# Side-chain swaps in an antibody Fv against a phage ABA sandwich domain-containing protein

The binder covers a largely helical face of a phage ABA sandwich domain-containing protein, along with the adjoining loops. This surface is rich in aspartate and glutamate, with a few hydrophobic side chains among them.

Target: MSLSDEIKAALEADSDLMDYLTGGIYNDVEEINRQNTPEAFDANGELEPCALIKLGTESKLRSGILNSVNTPITIYFYQRAGYNIIEPAMDLAYVDLNDKKIGSHVWNIEYDIAVHQQRDTALDCALGSLRFVAKRMREIEVAGS

Starting Fv: VH: DVQLQESGPSLVKPSQTLSLTCSVTGDSVTKGYWSWIRKFPGNRLEYMGYVNYQGSTFYNPSLKSRISITRDTSKNQYYLDLNSVTTEDTATYYCANLRKDYWGQGTLVTVSA VL: DIVLTQSPATLSVTPGNSVSLSCRASQSSLHLFHWYQQKSHESPRLLIKFISERNSGIPSRFSGSGSGTDFTLSINSVETEDFGMYFCQQKSKGLTTFGGGTKLEIK

A model of the two together, with the target as the first chain:
Amino acid sequence: MSLSDEIKAALEADSDLMDYLTGGIYNDVEEINRQNTPEAFDANGELEPCALIKLGTESKLRSGILNSVNTPITIYFYQRAGYNIIEPAMDLAYVDLNDKKIGSHVWNIEYDIAVHQQRDTALDCALGSLRFVAKRMREIEVAGS
Amino acid sequence: DVQLQESGPSLVKPSQTLSLTCSVTGDSVTKGYWSWIRKFPGNRLEYMGYVNYQGSTFYNPSLKSRISITRDTSKNQYYLDLNSVTTEDTATYYCANLRKDYWGQGTLVTVSA
Amino acid sequence: DIVLTQSPATLSVTPGNSVSLSCRASQSSLHLFHWYQQKSHESPRLLIKFISERNSGIPSRFSGSGSGTDFTLSINSVETEDFGMYFCQQKSKGLTTFGGGTKLEIK
């Protein structure tokens, strides 16, 4: 599983978080929209609270450990109007990921920053985000290993 | 359109197992959380439990020794089994996905000798 | 476990008037708090989610408020289609519970 798949699975295992994120959690799309993420919208076409995981620019870890990297993780949280749903969801996601070892190659996930009370102009909705950095070994798989 | 439909017997004898099926159309039981809720005479609602997209279950502690919720992804159905029923289990049973506000029509199950 | 106590049990109202339905939690609830409506011979439907957000398609005469242990559903200018049962719902530590319900009936 990719790092973003592992993060998605860890978050989806939190049933309290998923009760807030009725529109789901996504990781293999560029953006939330009715065409690519139709399940993020209800039967009336209105946005449900949901999240999108994006990986950022990966950098070499300075520890001197070969093949080790810092991988930024940003989780965007969307809500049609207001912040009363995504703010608690962001708190739960923080608890779910901060200082955690996720999957087989992630040594630690460290909280970096939150951006609160923003707007997404394309969706015309409320937006918040959490950023983490995963300290990990680059996943290298060779046939017959 | 998403539709949920309960099916099963309307009469069950005490000490038997109550077994219900929820048939889902328009969405997949492999996604989200799929619940059973019942309404007793007198309009009291009780949340019974769910099965989720991973096949994991949650059961109300008051029912945990008697309840089983399972699914069949090939039939797009999920099921309720409630063991050792008594007349106090007489209720209207609903299948539901609370997060999407999907509800079945409900089925009355009477437990009597 | 958190017990939700709804009051009054029955509320009689003349159409056109406004009402408030109360739900009190035995402990502070910081998670899911929703209001459901169930009319005679129908399945429940979600009215207000997350304390105050109307579900899609719900008329603006319905509103929700509250914090801590005290929550209120308000209906401005009750219409004949509004009569039926109203339930509050919460989730805490994985367990969903419902209030005992308030029956809204014609006066």

All structures and binding effects here are a model's plausible estimates, and none has been measured. Numbering runs sequentially along each chain and follows no antibody scheme. Binder residues are marked heavy or light, and unmarked residues belong to the target.

## Heavy arginine 99 to tyrosine, light lysine 93 to glycine

Heavy Arg99, in CDR-H3, forms a salt bridge with Asp19, hydrogen-bonds to the Ser15 backbone and rests against Met18 and Asp19. Light Lys93 has no consistent contact. Should these swaps be made, recognition of the target is predicted to improve, and this variant becomes the running best.

Heavy Tyr99 keeps the backbone bond and the packing without the salt bridge, while light Gly93 makes no lasting contact. The contacts do not explain the gain, but a positive charge at heavy 99 appears dispensable.

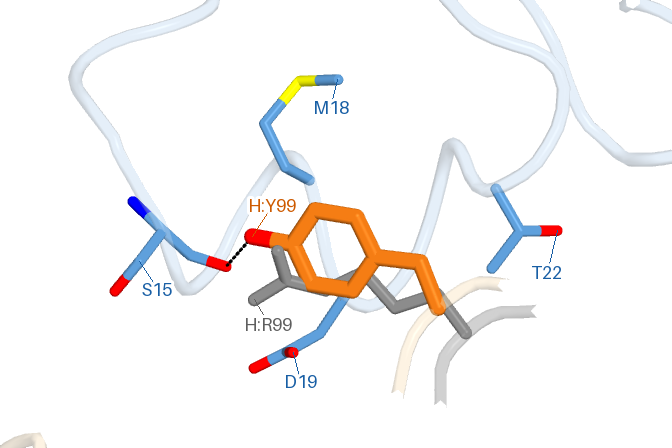
Heavy arginine 99 to tyrosine beside Ser15, Met18 and Asp19, with the old side chain gray, the new one orange and target residues blue. In every panel, a dashed line is a polar contact in that particular model; the discussion ignores those that don't recur across predictions.

## Heavy tyrosine 99 to glutamine, heavy lysine 100 to arginine, light leucine 30 to lysine

Heavy Tyr99 sits by Ser15, Met18 and Asp19, heavy Lys100 bonds to the backbone of Thr22 and Glu39, and light Leu30 has no regular partner. Under these swaps, predicted affinity goes up, and all three are carried forward.

Heavy Gln99 retains the packing and trades the Ser15 bond for one to Asp19. Heavy Arg100 keeps the backbone bonds, and light Lys30 grazes Tyr20. Nearby, light His31 shifts from Asp16 to Asn84. An amide donor and added positive charge plausibly suit this acidic face, though their contributions cannot be separated.

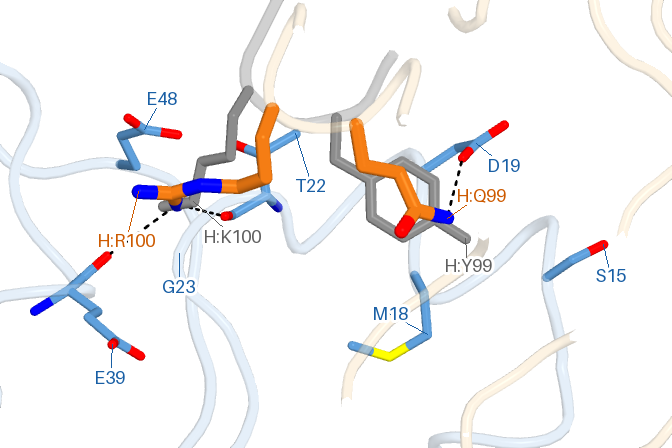
Heavy tyrosine 99 to glutamine and lysine 100 to arginine, with Met18, Asp19, Thr22 and Glu39.

## Heavy tyrosine 50 to threonine, heavy glutamine 99 to tyrosine, heavy arginine 100 to asparagine

Heavy Tyr50 leans on Ser15, heavy Gln99 engages Met18 and Asp19, and heavy Arg100 reaches Thr22 and Glu39. This variant's modelled binding falls far short of the running best.

No reliable bound arrangement emerges. Tyrosine has already been accommodated at heavy 99, so suspicion falls more on the shortened side chains at heavy 50 and 100.

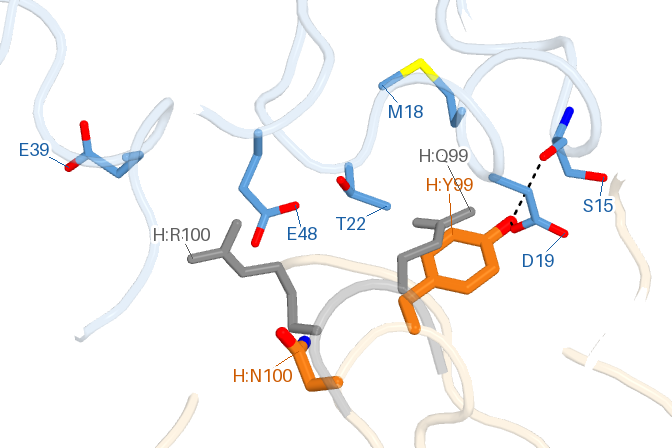
Heavy glutamine 99 to tyrosine and arginine 100 to asparagine, with Met18, Asp19, Thr22 and Glu39.

## Heavy tyrosine 33 to glutamine, light phenylalanine 50 to tyrosine

Heavy Tyr33 bonds to the backbone of Glu12, Ala13 and Ser15 and covers Ser15 and Met18. Light Phe50 lies against Tyr20 and Ile85. As for binding, this pair is expected to hurt it.

Heavy Gln33 only brushes Ser15, whereas light Tyr50 keeps its packing and adds a bond to the Asp19 backbone. The lost contacts at heavy 33 are the likelier cause.

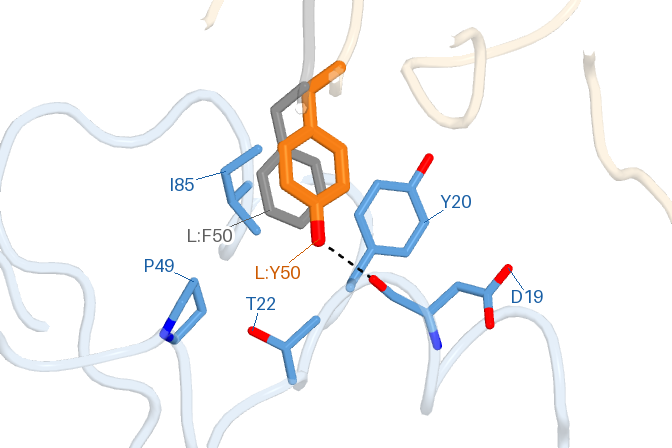
Light phenylalanine 50 to tyrosine, with Asp19, Tyr20 and Ile85.

## Heavy tyrosine 33 to aspartate, light histidine 31 to tryptophan, light glycine 93 to valine

Heavy Tyr33 holds the stretch from Glu12 to Met18, light His31 meets Asn84, and the light Gly93 backbone now bonds to Asp16. Relative to the running best, these swaps make a much poorer predicted binder.

Heavy Asp33 bonds to Ser15 but brings a negative charge near Asp19. Light Trp31 moves onto Tyr20 and Pro88, light Val93 loses Asp16, and light Lys91 lets go of Ser15. Repulsion and lost hydrogen bonds probably both contribute.

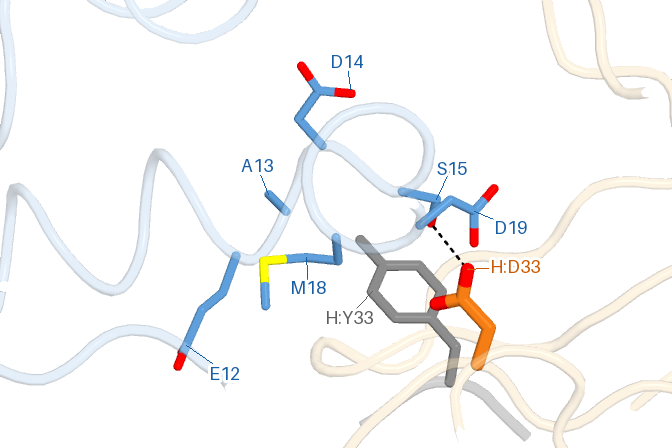
Heavy tyrosine 33 to aspartate, with Glu12, Ser15, Met18 and Asp19.

## Heavy arginine 100 to methionine, light lysine 49 to isoleucine, light phenylalanine 50 to leucine

Heavy Arg100 bonds to Thr22 and Glu39, the framework residue light Lys49 skims Glu48, and light Phe50 spans Tyr20 and Ile85. Should these swaps be made, predicted recognition deteriorates sharply.

Heavy Met100 and light Ile49 find no stable partners, and light Leu50 retains only Ile85. Methionine cannot donate arginine's hydrogen bonds, and removing positive charges likely weakens attraction to the acidic surface.

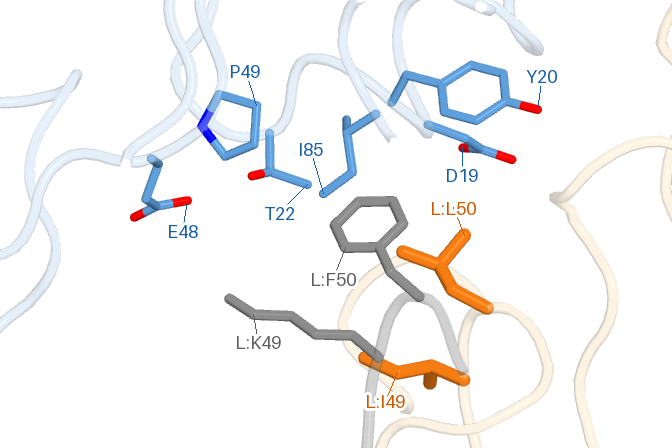
Light phenylalanine 50 to leucine and lysine 49 to isoleucine, with Tyr20, Glu48 and Ile85.

## Light lysine 49 to tyrosine, light serine 56 to glycine, light lysine 91 to tyrosine

Light Lys49 lies near Glu48, and light Ser56 touches Asp42 and bonds to Asn44. Light Lys91 hydrogen-bonds to Ser15 and forms a salt bridge with Asp19. Under these swaps, computed affinity goes down steeply.

The Fv cannot be placed with confidence. Losing the charged partner of Asp19 is a plausible cause, although that swap is not tested alone.

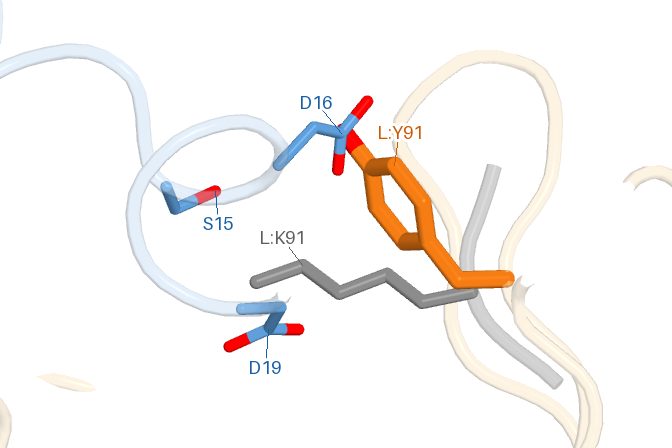
Light lysine 91 to tyrosine, laid onto the earlier design's pose, with Ser15, Asp16 and Asp19.

## Light phenylalanine 50 to aspartate, light glutamate 53 to aspartate, light glycine 94 to asparagine

Light Phe50 covers Tyr20 and Ile85, light Glu53 pairs with Arg80, and the light Gly94 backbone bonds to Asp16. This variant is predicted to underperform the running best by a wide margin.

Its binding position is uncertain. A carboxylate at light 50 is probably a poor match for the hydrophobic patch, and asparagine may disturb the glycine-containing loop of CDR-L3.

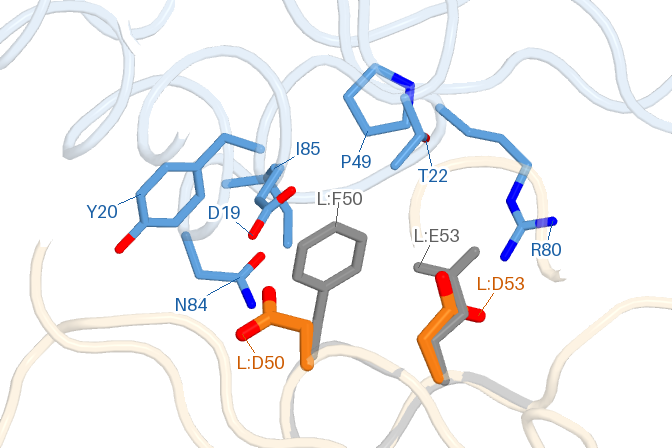
Light phenylalanine 50 to aspartate and glutamate 53 to aspartate, laid onto the earlier design's pose, with Tyr20, Arg80 and Ile85.

## Heavy glutamine 99 to tyrosine, light phenylalanine 50 to valine

Heavy Gln99 contacts Met18 and Asp19, and light Phe50 contacts Tyr20 and Ile85. Taken together, the swaps are expected to hurt binding badly.

The model settles on no clear complex. Because heavy Tyr99 appears in an earlier running best, the likelier problem is that valine is too small to replace the light 50 ring.

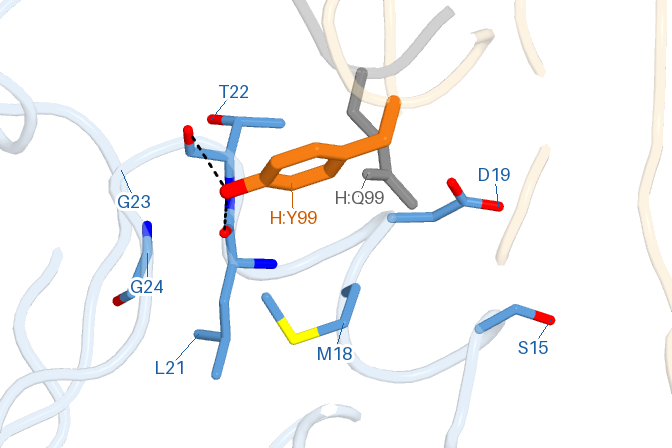
Heavy glutamine 99 to tyrosine, with Ser15, Met18 and Asp19.

## Heavy glutamine 99 to arginine, light histidine 31 to valine, light leucine 32 to phenylalanine

Heavy Gln99 bonds to Asp19, light His31 bonds to the Asn84 backbone, and light Leu32 nestles among Asp16, Asp19 and Tyr20. Relative to the running best, the result is a far weaker binder in the model.

No dependable pose is found. The starting design accommodates heavy Arg99, which points toward the light-chain swaps: valine has no side-chain hydrogen bond to offer, and phenylalanine may crowd its site.

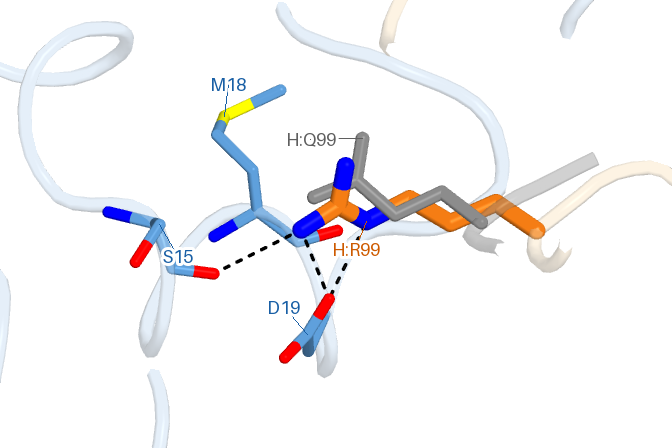
Heavy glutamine 99 to arginine, with Ser15, Met18 and Asp19.

## Heavy tyrosine 33 to leucine, light leucine 32 to tyrosine

Heavy Tyr33 grips the backbone around Glu12 and Ser15, while light Leu32 sits against Asp16, Asp19 and Tyr20. Should both swaps be made, recognition is predicted to deteriorate greatly.

The bound arrangement is unresolved. Leucine lacks the hydroxyl and ring of heavy Tyr33, and an aromatic side chain at light 32 may again be too bulky.

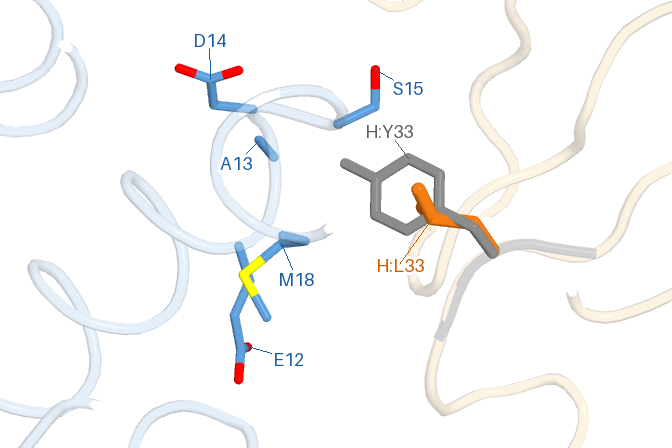
Heavy tyrosine 33 to leucine, laid onto the earlier design's pose, with Glu12, Ala13, Ser15 and Met18.

## Heavy tyrosine 50 to phenylalanine, light leucine 32 to isoleucine, light phenylalanine 50 to leucine

Heavy Tyr50 touches Ser15, light Leu32 touches Asp16, Asp19 and Tyr20, and light Phe50 touches Tyr20 and Ile85. Under these swaps, modelled affinity drops a long way.

Each replacement keeps the same partners, so local contacts do not account for the loss. Elsewhere, heavy Tyr53 gains backbone bonds while heavy Arg100 and light His31 lose theirs, which suggests that small changes of shape shift the whole fit.

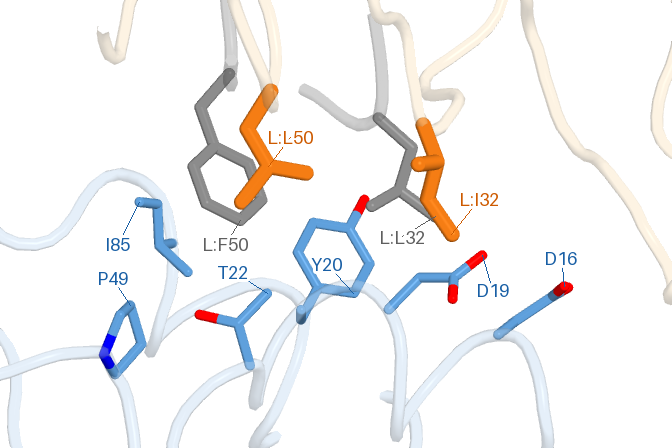
Light phenylalanine 50 to leucine and leucine 32 to isoleucine, with Asp16, Asp19, Tyr20 and Ile85.

## Heavy tyrosine 53 to isoleucine, light leucine 32 to proline, light phenylalanine 50 to histidine

Heavy Tyr53 rests on Glu12, while light Leu32 and light Phe50 both adjoin Tyr20. This variant's predicted binding parallels the running best, which stays in place.

Heavy Ile53 still meets Glu12, light Pro32 keeps only Tyr20, and light His50 keeps only Ile85. A new bond from the light Lys30 backbone to Tyr20 may offset some losses. Compact proline and a flat histidine ring appear tolerable, at least in this combination.

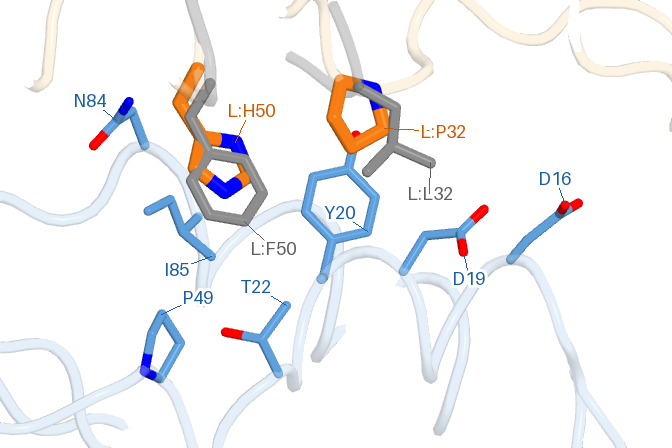
Light phenylalanine 50 to histidine and leucine 32 to proline, with Asp19, Tyr20 and Ile85.

## Light serine 56 to asparagine, light lysine 91 to glutamate

Light Ser56 contacts Asp42 and Asn44, and light Lys91 engages Ser15 and Asp19. For this pair, the expected effect on binding is severely harmful.

No convincing complex forms in the model. Glutamate at light 91 would turn the salt bridge with Asp19 into repulsion, though light 56 again changes alongside it and may share responsibility.

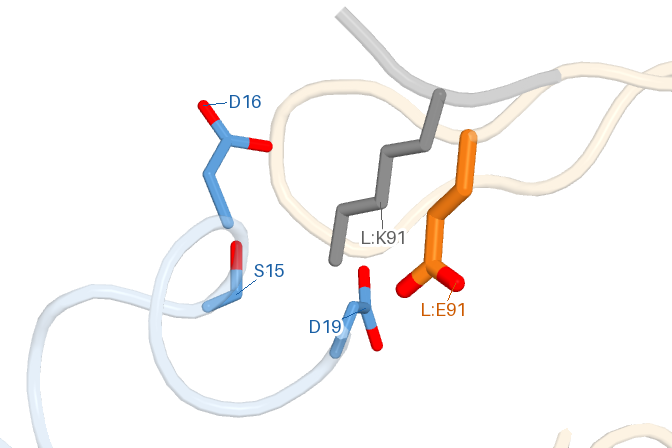
Light lysine 91 to glutamate, with Ser15, Asp16 and Asp19.

## Light leucine 32 to methionine, light serine 92 to arginine

Light Leu32 fits among Asp16, Asp19 and Tyr20, and light Ser92 makes glancing contact with Asp16. Relative to the running best, these swaps make a much poorer predicted binder.

Light Met32 loses Asp16, and light Arg92 finds no lasting partner. The bonds from light Gly93 to Asp16 and from heavy Arg100 to Thr22 also disappear. The longer side chains may unsettle the fit around Asp16, and added positive charge does not compensate.

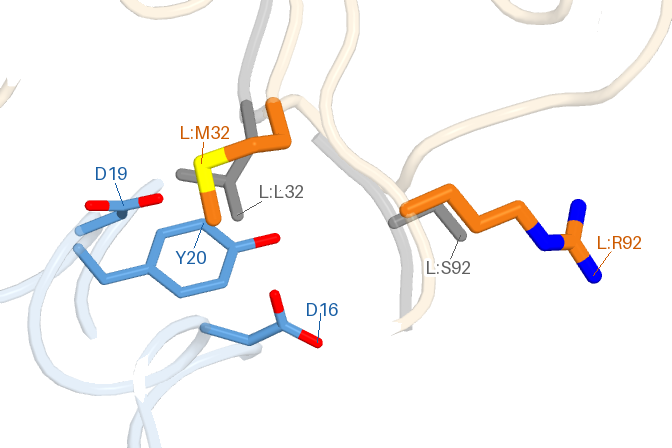
Light leucine 32 to methionine and serine 92 to arginine, with Asp16, Asp19 and Tyr20.

## Light histidine 31 to asparagine, light glutamate 53 to aspartate

Light His31 lies against Asn84 and bonds to its backbone, and light Glu53 forms a salt bridge with Arg80. Should these swaps be made, predicted recognition improves, and the variant becomes the running best.

Light Asn31 keeps the Asn84 backbone bond while also touching and hydrogen-bonding to Tyr20. Light Asp53 exchanges Arg80 for a bond to Asn84. The small amide probably helps by bridging Tyr20 and Asn84, although neither swap is isolated. Light Asp53 also appears in an earlier, much poorer variant, whose other swaps now look more responsible.

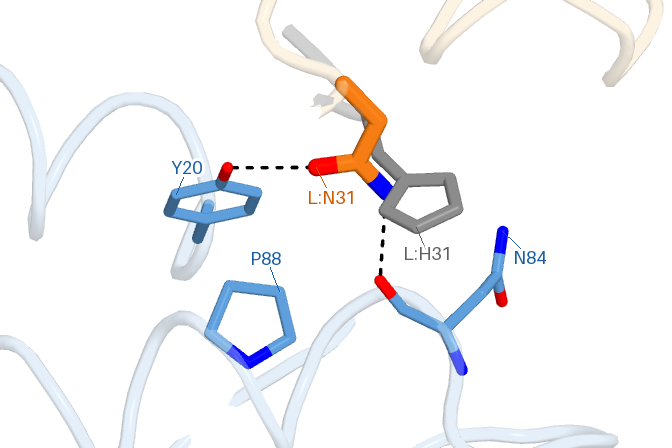
Light histidine 31 to asparagine, with Tyr20, Asn84 and Pro88.

## The resulting design

The best design overall differs from the start at heavy Gln99 and Arg100 and at light Lys30, Asn31, Asp53 and Gly93. It is predicted to bind far better than the starting Fv, with a confidently modelled interface in which light Lys30 forms a salt bridge with Asp91.

Final Fv: VH: DVQLQESGPSLVKPSQTLSLTCSVTGDSVTKGYWSWIRKFPGNRLEYMGYVNYQGSTFYNPSLKSRISITRDTSKNQYYLDLNSVTTEDTATYYCANLQRDYWGQGTLVTVSA VL: DIVLTQSPATLSVTPGNSVSLSCRASQSSKNLFHWYQQKSHESPRLLIKFISDRNSGIPSRFSGSGSGTDFTLSINSVETEDFGMYFCQQKSGGLTTFGGGTKLEIK

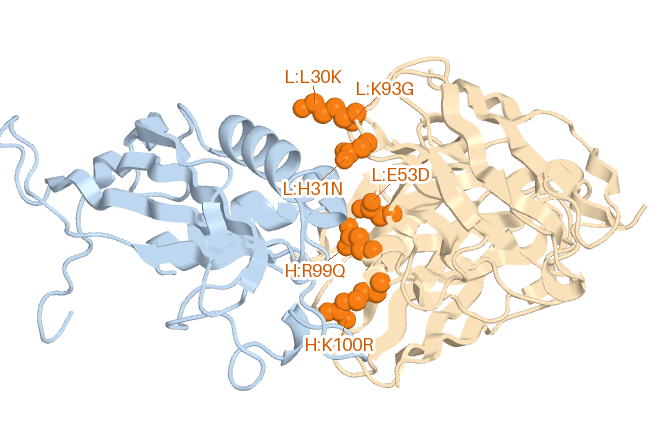
The whole final complex, with the target pale blue, the binder pale orange and side chains that differ from the start as orange spheres.

## What this target wants from a binder

The predictions favor a close fit along Glu12 to Tyr20, extending to Asn84 and Ile85. Because the swaps come in groups, each positional preference is an inference.

Around Ser15 and Asp19, the favored residues are tyrosine at heavy 33 for backbone bonds and packing, lysine at light 91 for the salt bridge, and glutamine at heavy 99, where tyrosine and arginine can also fit. Glycines at light 93 and 94 present backbone to Asp16. Heavy 100 does best with a long basic side chain, although its bonds to Thr22 and Glu39 are not among the final model's steady contacts.

Around Tyr20, the predictions favor an aromatic ring at light 50, such as phenylalanine or histidine, and leucine at light 32, with proline tolerated. Small polar residues at light 31 and 53 suit Asn84.

They disfavor acidic side chains near Asp19, aliphatic or acidic replacements at light 50, aromatic bulk at light 32 and loss of the heavy 33 tyrosine. Even on this acidic face, positive charge appears useful mainly where it can reach a partner.